A tryptophan flanked by arginines on a pair of strands marked the site on the target, a Nudix hydrolase domain-containing protein. A 64-residue minibinder laid its first helix against this residue, while its N-terminal loop reached toward a cluster of target glutamates. All structures and outcomes were computed, and experiments might show otherwise.

Target sequence: MVRALGRAGDRSSDFDLNPEVKLPPGRKLRPAGVLLGIDVTGTAPRVLLTKRSSALKHHPGQIAFPGGKQDEGDADVIDAALREAEEEVALPRDAVRVLGTMPAHETVTSFLVTPVVALIETPFTIRPEPGEVEEAFAVPLDHLLEPAHYSVQSRRWRGSQRHYFTVPYGPYYIWGATARMLRAFAERMRA

Starting binder: GSKKYFKELQGEPNIDFLLFHIAEKMQKGMSLEEKQKEIEEFAKEEGLSKSQENFLKEVLELLQ

Backbone model:
Amino acid sequence: MVRALGRAGDRSSDFDLNPEVKLPPGRKLRPAGVLLGIDVTGTAPRVLLTKRSSALKHHPGQIAFPGGKQDEGDADVIDAALREAEEEVALPRDAVRVLGTMPAHETVTSFLVTPVVALIETPFTIRPEPGEVEEAFAVPLDHLLEPAHYSVQSRRWRGSQRHYFTVPYGPYYIWGATARMLRAFAERMRA
Amino acid sequence: GSKKYFKELQGEPNIDFLLFHIAEKMQKGMSLEEKQKEIEEFAKEEGLSKSQENFLKEVLELLQ
Repeated sequence: MVRALGRAGDRSSDFDLNPEVKLPPGRKLRPAGVLLGIDVTGTAPRVLLTKRSSALKHHPGQIAFPGGKQDEGDADVIDAALREAEEEVALPRDAVRVLGTMPAHETVTSFLVTPVVALIETPFTIRPEPGEVEEAFAVPLDHLLEPAHYSVQSRRWRGSQRHYFTVPYGPYYIWGATARMLRAFAERMRA
Repeated sequence: GSKKYFKELQGEPNIDFLLFHIAEKMQKGMSLEEKQKEIEEFAKEEGLSKSQENFLKEVLELLQ
């Protein structure tokens, strides 16, 4: 795992499956960090994910890594990811061992998101942040590393067609940026 | 502290689809006024607060 993270790799984006959409070069991207946290305290490794509380009518919250925008007090995006994970799910920083980072992912909301790959080595009590996280859950690492579990879906919305990756698990519909970053991680682990 | 607007709107399906739709239409000559109107109509339909709507307009500025 650590050796795979040392290799160079290409950035990803929300537009990877929709190459006809071109954005102006040089636009400002806001740095963010997300935690790809692998819980190794159980019988098999599992990846920690959240279901965010939805602010929109008629929509369930999105499945996402713990994480958020880098703030003024953060030393870097790694610090941001760990701070947000502690806030969102009560993951103590001393339970986490950072292994490295993935190439960044550009979102349609103009964030440059760095996935921080880490081990969760100490058991902790998950406590979802009220109003921000509806649920925290874990997905078997083996499920997320299997390429056959990823598919391309599409949705037409107001006359526009968007293609995106999915990697469903039980009742959890993992798609979009989260699925793209998980797919990039799975690809890197196989190489 | 995290940015509240990042957490509230980042990764929401219709927000992502709205912004993707606008990005596509920019290449077809959609004016800034038309882009802002689409955000305003979406905010009304979804019941967004004015601050949430302003966040989307700020993101629109970054897509240009």

The first variant had arginine in place of Lys7, which formed salt bridges with target Glu84, Glu88 and Glu129, and methionine in place of Leu19, which lay against target Val108 and Thr109. Predicted binding was about the same, so the starting binder remained the working design, the base for further substitutions. Arg7 paired with target Glu132 instead, perhaps an even exchange, and Met19 kept only the Val108 contact.

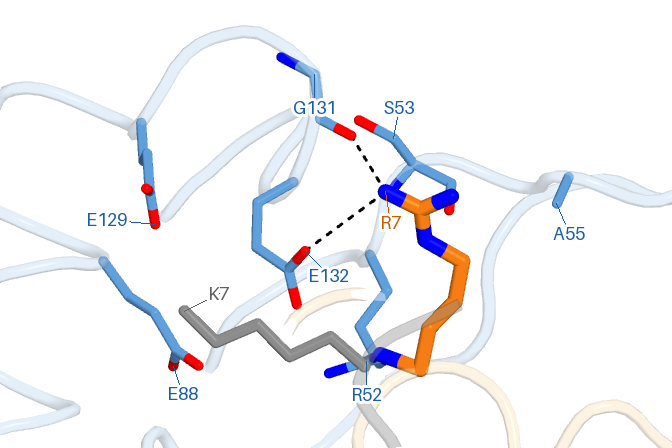
Arginine (orange) in place of binder Lys7 (gray), with target residues including Arg52, Glu88, Glu129 and Glu132 in blue. These views use one predicted model apiece and draw its polar contacts as dashes; the text counts only contacts that most of the models share.

Valine was next put in place of Gly1, which grazed target Glu87. The prediction hardly moved. Val1 only brushed target Arg30 and Lys69, consistent with a terminus that contributed little.

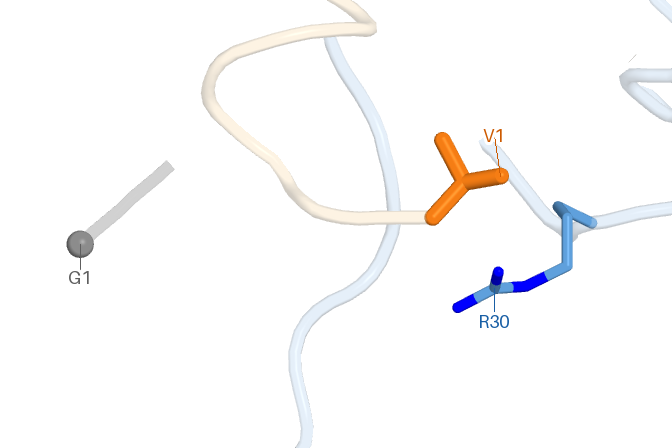
Valine in place of binder Gly1 near target Arg30, with the earlier binder superposed on the new pose.

Another variant carried isoleucine in place of Pro13, which rested on target Trp175, and phenylalanine in place of His21, which contacted target Trp157 and Arg158 and hydrogen-bonded to Ser160. It was predicted to bind more weakly. The binder could not be placed reliably, leaving no contacts to explain the loss or assign it to either substitution.

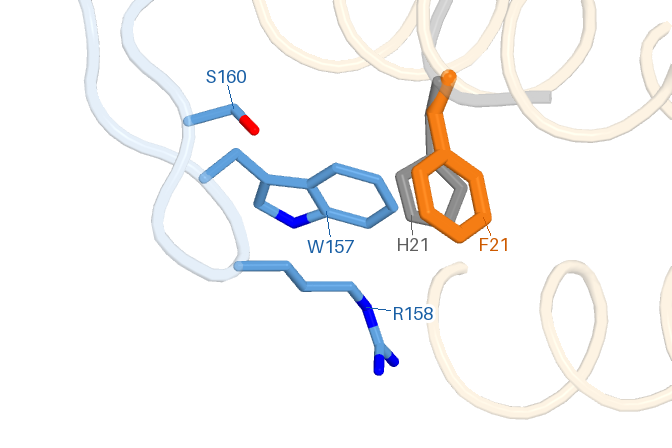
Phenylalanine in place of binder His21, with target Trp157, Arg158 and Ser160.

Serine was then placed at both His21 and Gln52 of the binder, the latter having only skimmed target Ala55. This variant was predicted to bind about as well as the working design. Ser21 lost the hydrogen bond and lay at the edge of target Trp157 and Arg162, while Ser52 made no lasting contact. The histidine thus seemed replaceable, although new contacts of binder Phe20 with target Asp14 and Val108 may have compensated.

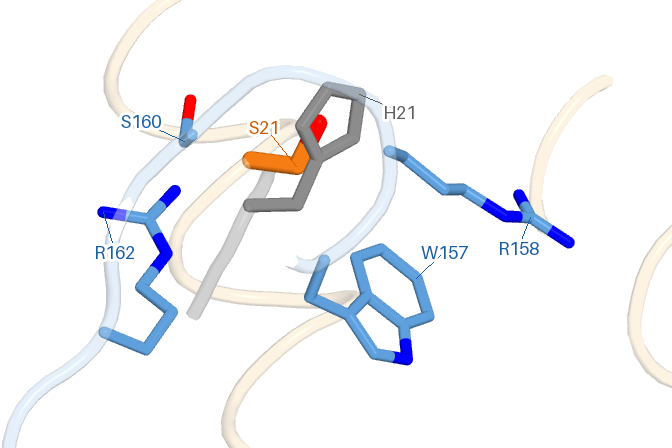
Serine in place of binder His21, with target Trp157, Arg158, Ser160 and Arg162.

Lysine in place of Phe20 came together with valine in place of Gln64. The phenylalanine had nestled among target Phe15, Asn18, Val21 and Arg162, whereas the glutamine scarcely reached target Pro24. Far weaker binding was predicted, and no dependable pose emerged. Trading an aromatic ring for a positive charge beside an arginine was a plausible cause, though the substitutions were not separated.

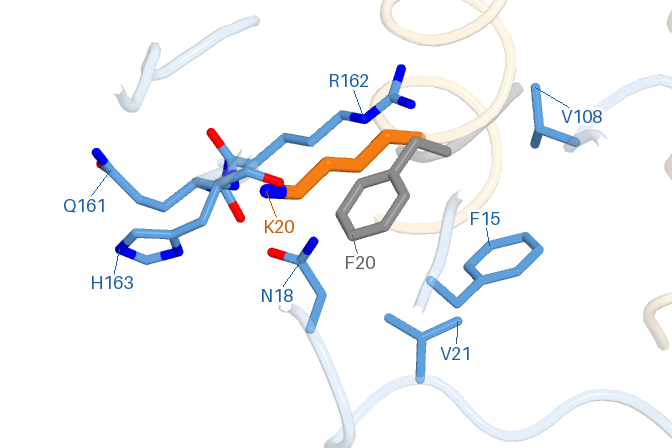
Lysine in place of binder Phe20, superposed on the earlier pose, with target Phe15, Asn18, Val21 and Arg162.

Tyrosines were introduced in place of Phe6, which touched target Ala32, Gly68 and Phe111, and Gln10, which hydrogen-bonded to target Thr109. Modelled binding stayed level. Tyr6 met target Lys69 and Phe111, and Tyr10 made only glancing contacts, suggesting some tolerance in this binder loop.

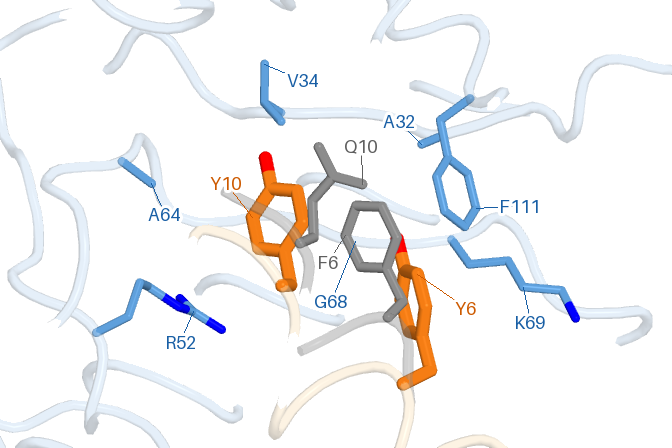
Tyrosines in place of binder Phe6 and Gln10, with target Ala32, Arg52, Ala64, Lys69 and Phe111.

In the third helix, tryptophan was tried in place of Leu63, which leaned on target Leu23. The variant was predicted to bind far more tightly and became the working design. Trp63 kept that contact and added hydrogen bonds to target Ser110 and the Val108 backbone. Binder Leu62 also gained a backbone hydrogen bond with target Lys28, and binder Phe55 met target Thr109. Tryptophan offers both a broad nonpolar face and a hydrogen-bond donor, which probably suited this partly polar patch.

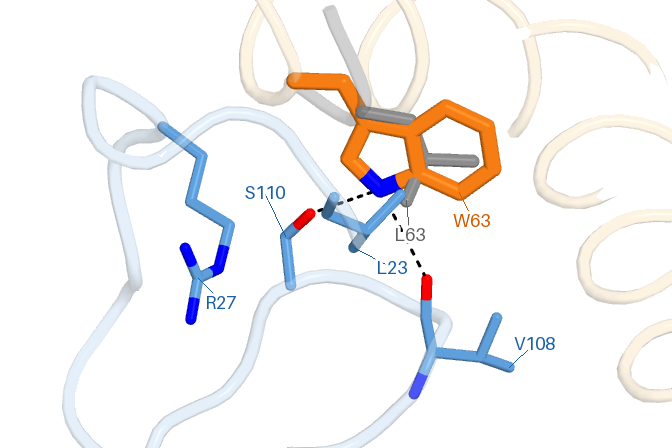
Tryptophan in place of binder Leu63, with target Leu23, Arg27, Val108 and Ser110.

The next variant had leucine in place of Lys7, now beside target Arg52 and paired with Glu84 and Glu88, and phenylalanine in place of Val59, which sat on target Thr109. Predicted binding weakened. The pose shifted, Leu7 made only marginal contacts, and Phe59 spanned target Thr109 and Ser110, while binder Phe6 left target Gly68 and Phe111. Lost polar interactions at binder position 7, added bulk at 59, or both could have been responsible.

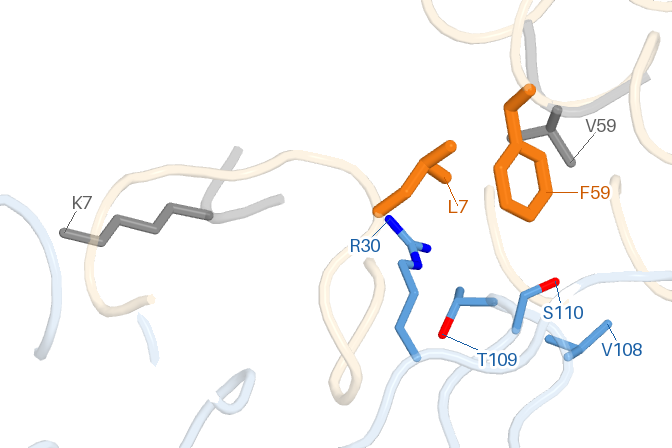
Leucine and phenylalanine in place of binder Lys7 and Val59, with target Arg30, Thr109 and Ser110 and the earlier binder superposed on the new pose.

Proline was put in place of Asp16, which touched target Val108 and formed a salt bridge with Arg162, despite lying near the like charge of target Asp14. This variant was predicted to bind more weakly. Pro16 retained only a faint contact with Val108. The lost salt bridge probably mattered, and proline, lacking a backbone NH, may also have strained the first helix.

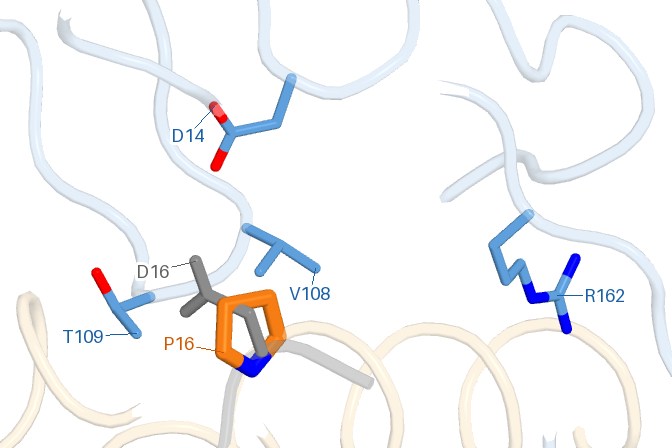
Proline in place of binder Asp16, with target Asp14, Val108, Thr109 and Arg162.

Methionine followed in place of Pro13, which contacted target Gln62 and Trp175. No appreciable change in binding was predicted. Met13 stayed on Trp175 and exchanged Gln62 for target Arg155 and Tyr164, apparently a balanced trade.

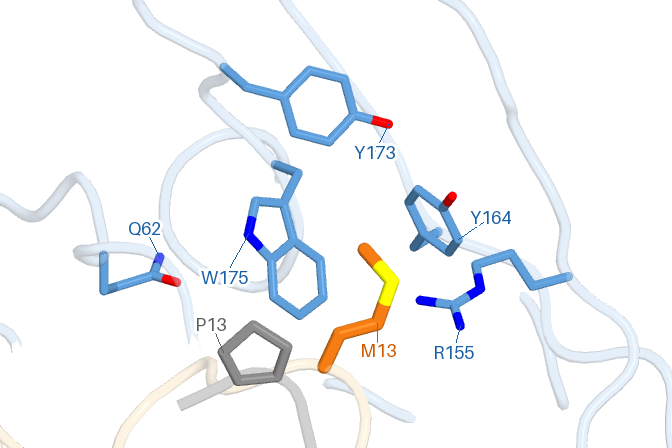
Methionine in place of binder Pro13, with target Gln62, Arg155, Tyr164 and Trp175.

Arginine in place of the salt-bridging Lys7 returned, this time with histidine in place of Glu8, which lay against target Ala55. The variant was expected to bind much as the working design did. Arg7 paired with target Glu84, Glu88, Glu129 and Glu132, and His8 hydrogen-bonded to Glu132 and the target Ser53 backbone. The cost of stripping water from these groups may have offset the added interactions.

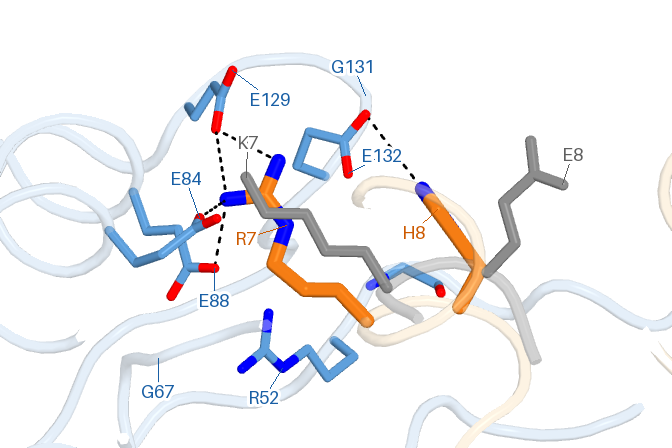
Arginine and histidine in place of binder Lys7 and Glu8, with target Arg52, Ser53, Glu84, Glu88, Glu129 and Glu132.

Methionine in place of Leu18, a neighbour of target Trp157, was combined with serine in place of Val59, which covered target Thr109. The pair was predicted to bind far more weakly. Met18 still touched Trp157, but Ser59 gave up Thr109 for a hydrogen bond to target Arg30, and binder Trp63 lost its bond to the target Val108 backbone. A small polar residue may have loosened the seating of the third helix, although a contribution from the methionine could not be excluded.

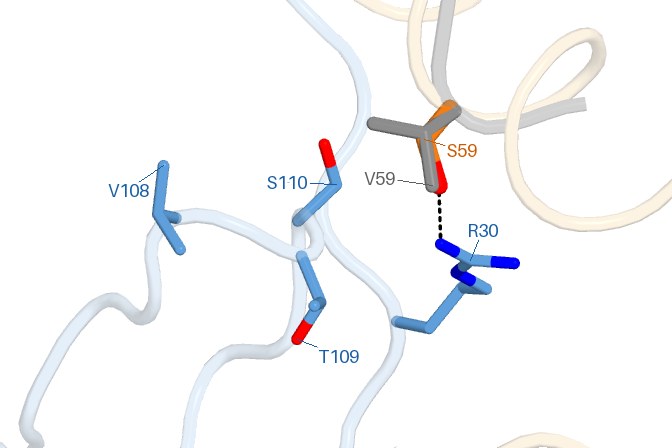
Serine in place of binder Val59, with target Arg30, Val108, Thr109 and Ser110.

A further variant had asparagine in place of Lys7, still between target Arg52 and the glutamates, and aspartate in place of Glu12, which hydrogen-bonded to target Ser54 and touched Leu56. Tighter binding was predicted, and both substitutions joined Trp63 in the working design. Asn7 hydrogen-bonded to both Arg52 and Glu88 of the target, while Asp12 and the backbone of binder Gly11 engaged target Gln62. A neutral amide could link opposite charges without repelling either, but the gain could also have come from the aspartate.

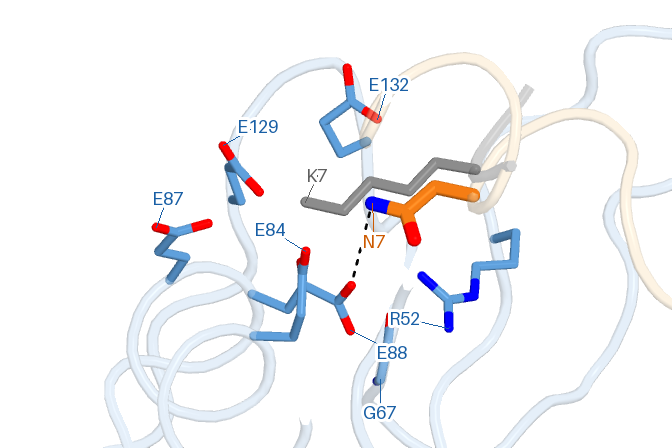
Asparagine in place of binder Lys7, with target Arg52, Glu84, Glu88 and Glu132.

Histidine was then put in place of Tyr5, which had no persistent target contact, and valine in place of Gly11, whose backbone bonded to target Gln62. The variant was predicted to bind more tightly, and both substitutions were kept. His5 made no lasting contact and Val11 only light ones, but the pose moved. Binder Phe6 left target Ala32, Gly68 and Phe111 for Ala55, and binder Glu8 met target Phe111 and bonded through its backbone to Thr109. The benefit therefore seemed indirect, perhaps because replacing a flexible glycine favored another loop shape.

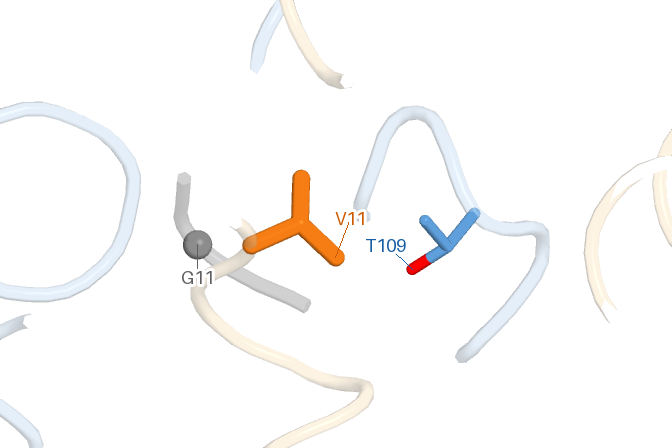
Valine in place of binder Gly11 near target Thr109, with the earlier binder superposed on the new pose.

Asparagine was tried in place of Phe20, by now surrounded by target Asp14, Phe15, Asn18, Val108 and Arg162. The prediction was for weaker binding. Asn20 reached only Arg162, suggesting, in line with the earlier lysine variant, that this position needed a large nonpolar surface.

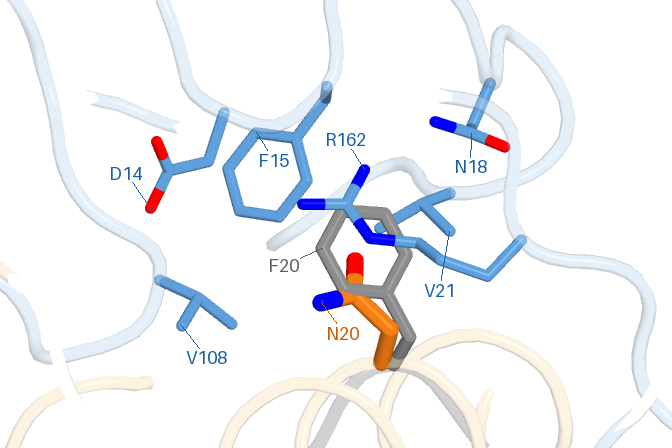
Asparagine in place of binder Phe20, with target Asp14, Phe15, Asn18, Val108 and Arg162.

The best design overall carried His5, Asn7, Val11, Asp12 and Trp63. Its interface was modelled with confidence, and it was predicted to bind far more tightly than the starting binder.

Final binder: GSKKHFNELQVDPNIDFLLFHIAEKMQKGMSLEEKQKEIEEFAKEEGLSKSQENFLKEVLELWQ

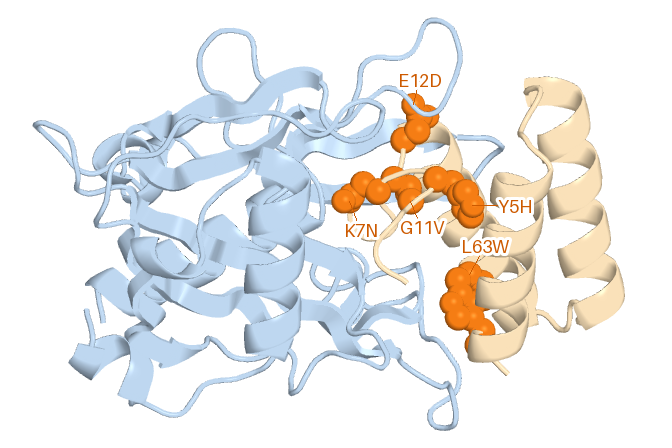
The final complex, with the target pale blue, the binder pale orange and the substituted side chains as orange spheres.

The predictions favored a binder anchored by aromatic residues on two helices. In the first, Phe20 filled the patch around target Phe15 and Val108, Asp16 paired with target Arg162, and Phe17, never varied, lay against target Trp157 and Tyr164. In the third, Trp63 combined packing and hydrogen bonding between target Leu23 and Ser110, beside a compact, nonpolar Val59 on target Thr109. In the binder loop, the predictions favored a neutral polar residue at position 7 near target Arg52, along with His5, Val11 and Asp12, though these were tested only in pairs. Extra salt bridges to the target glutamates brought no predicted gain. The changes to avoid were polar residues at binder position 20, proline at 16 and, less certainly, serine or phenylalanine at 59.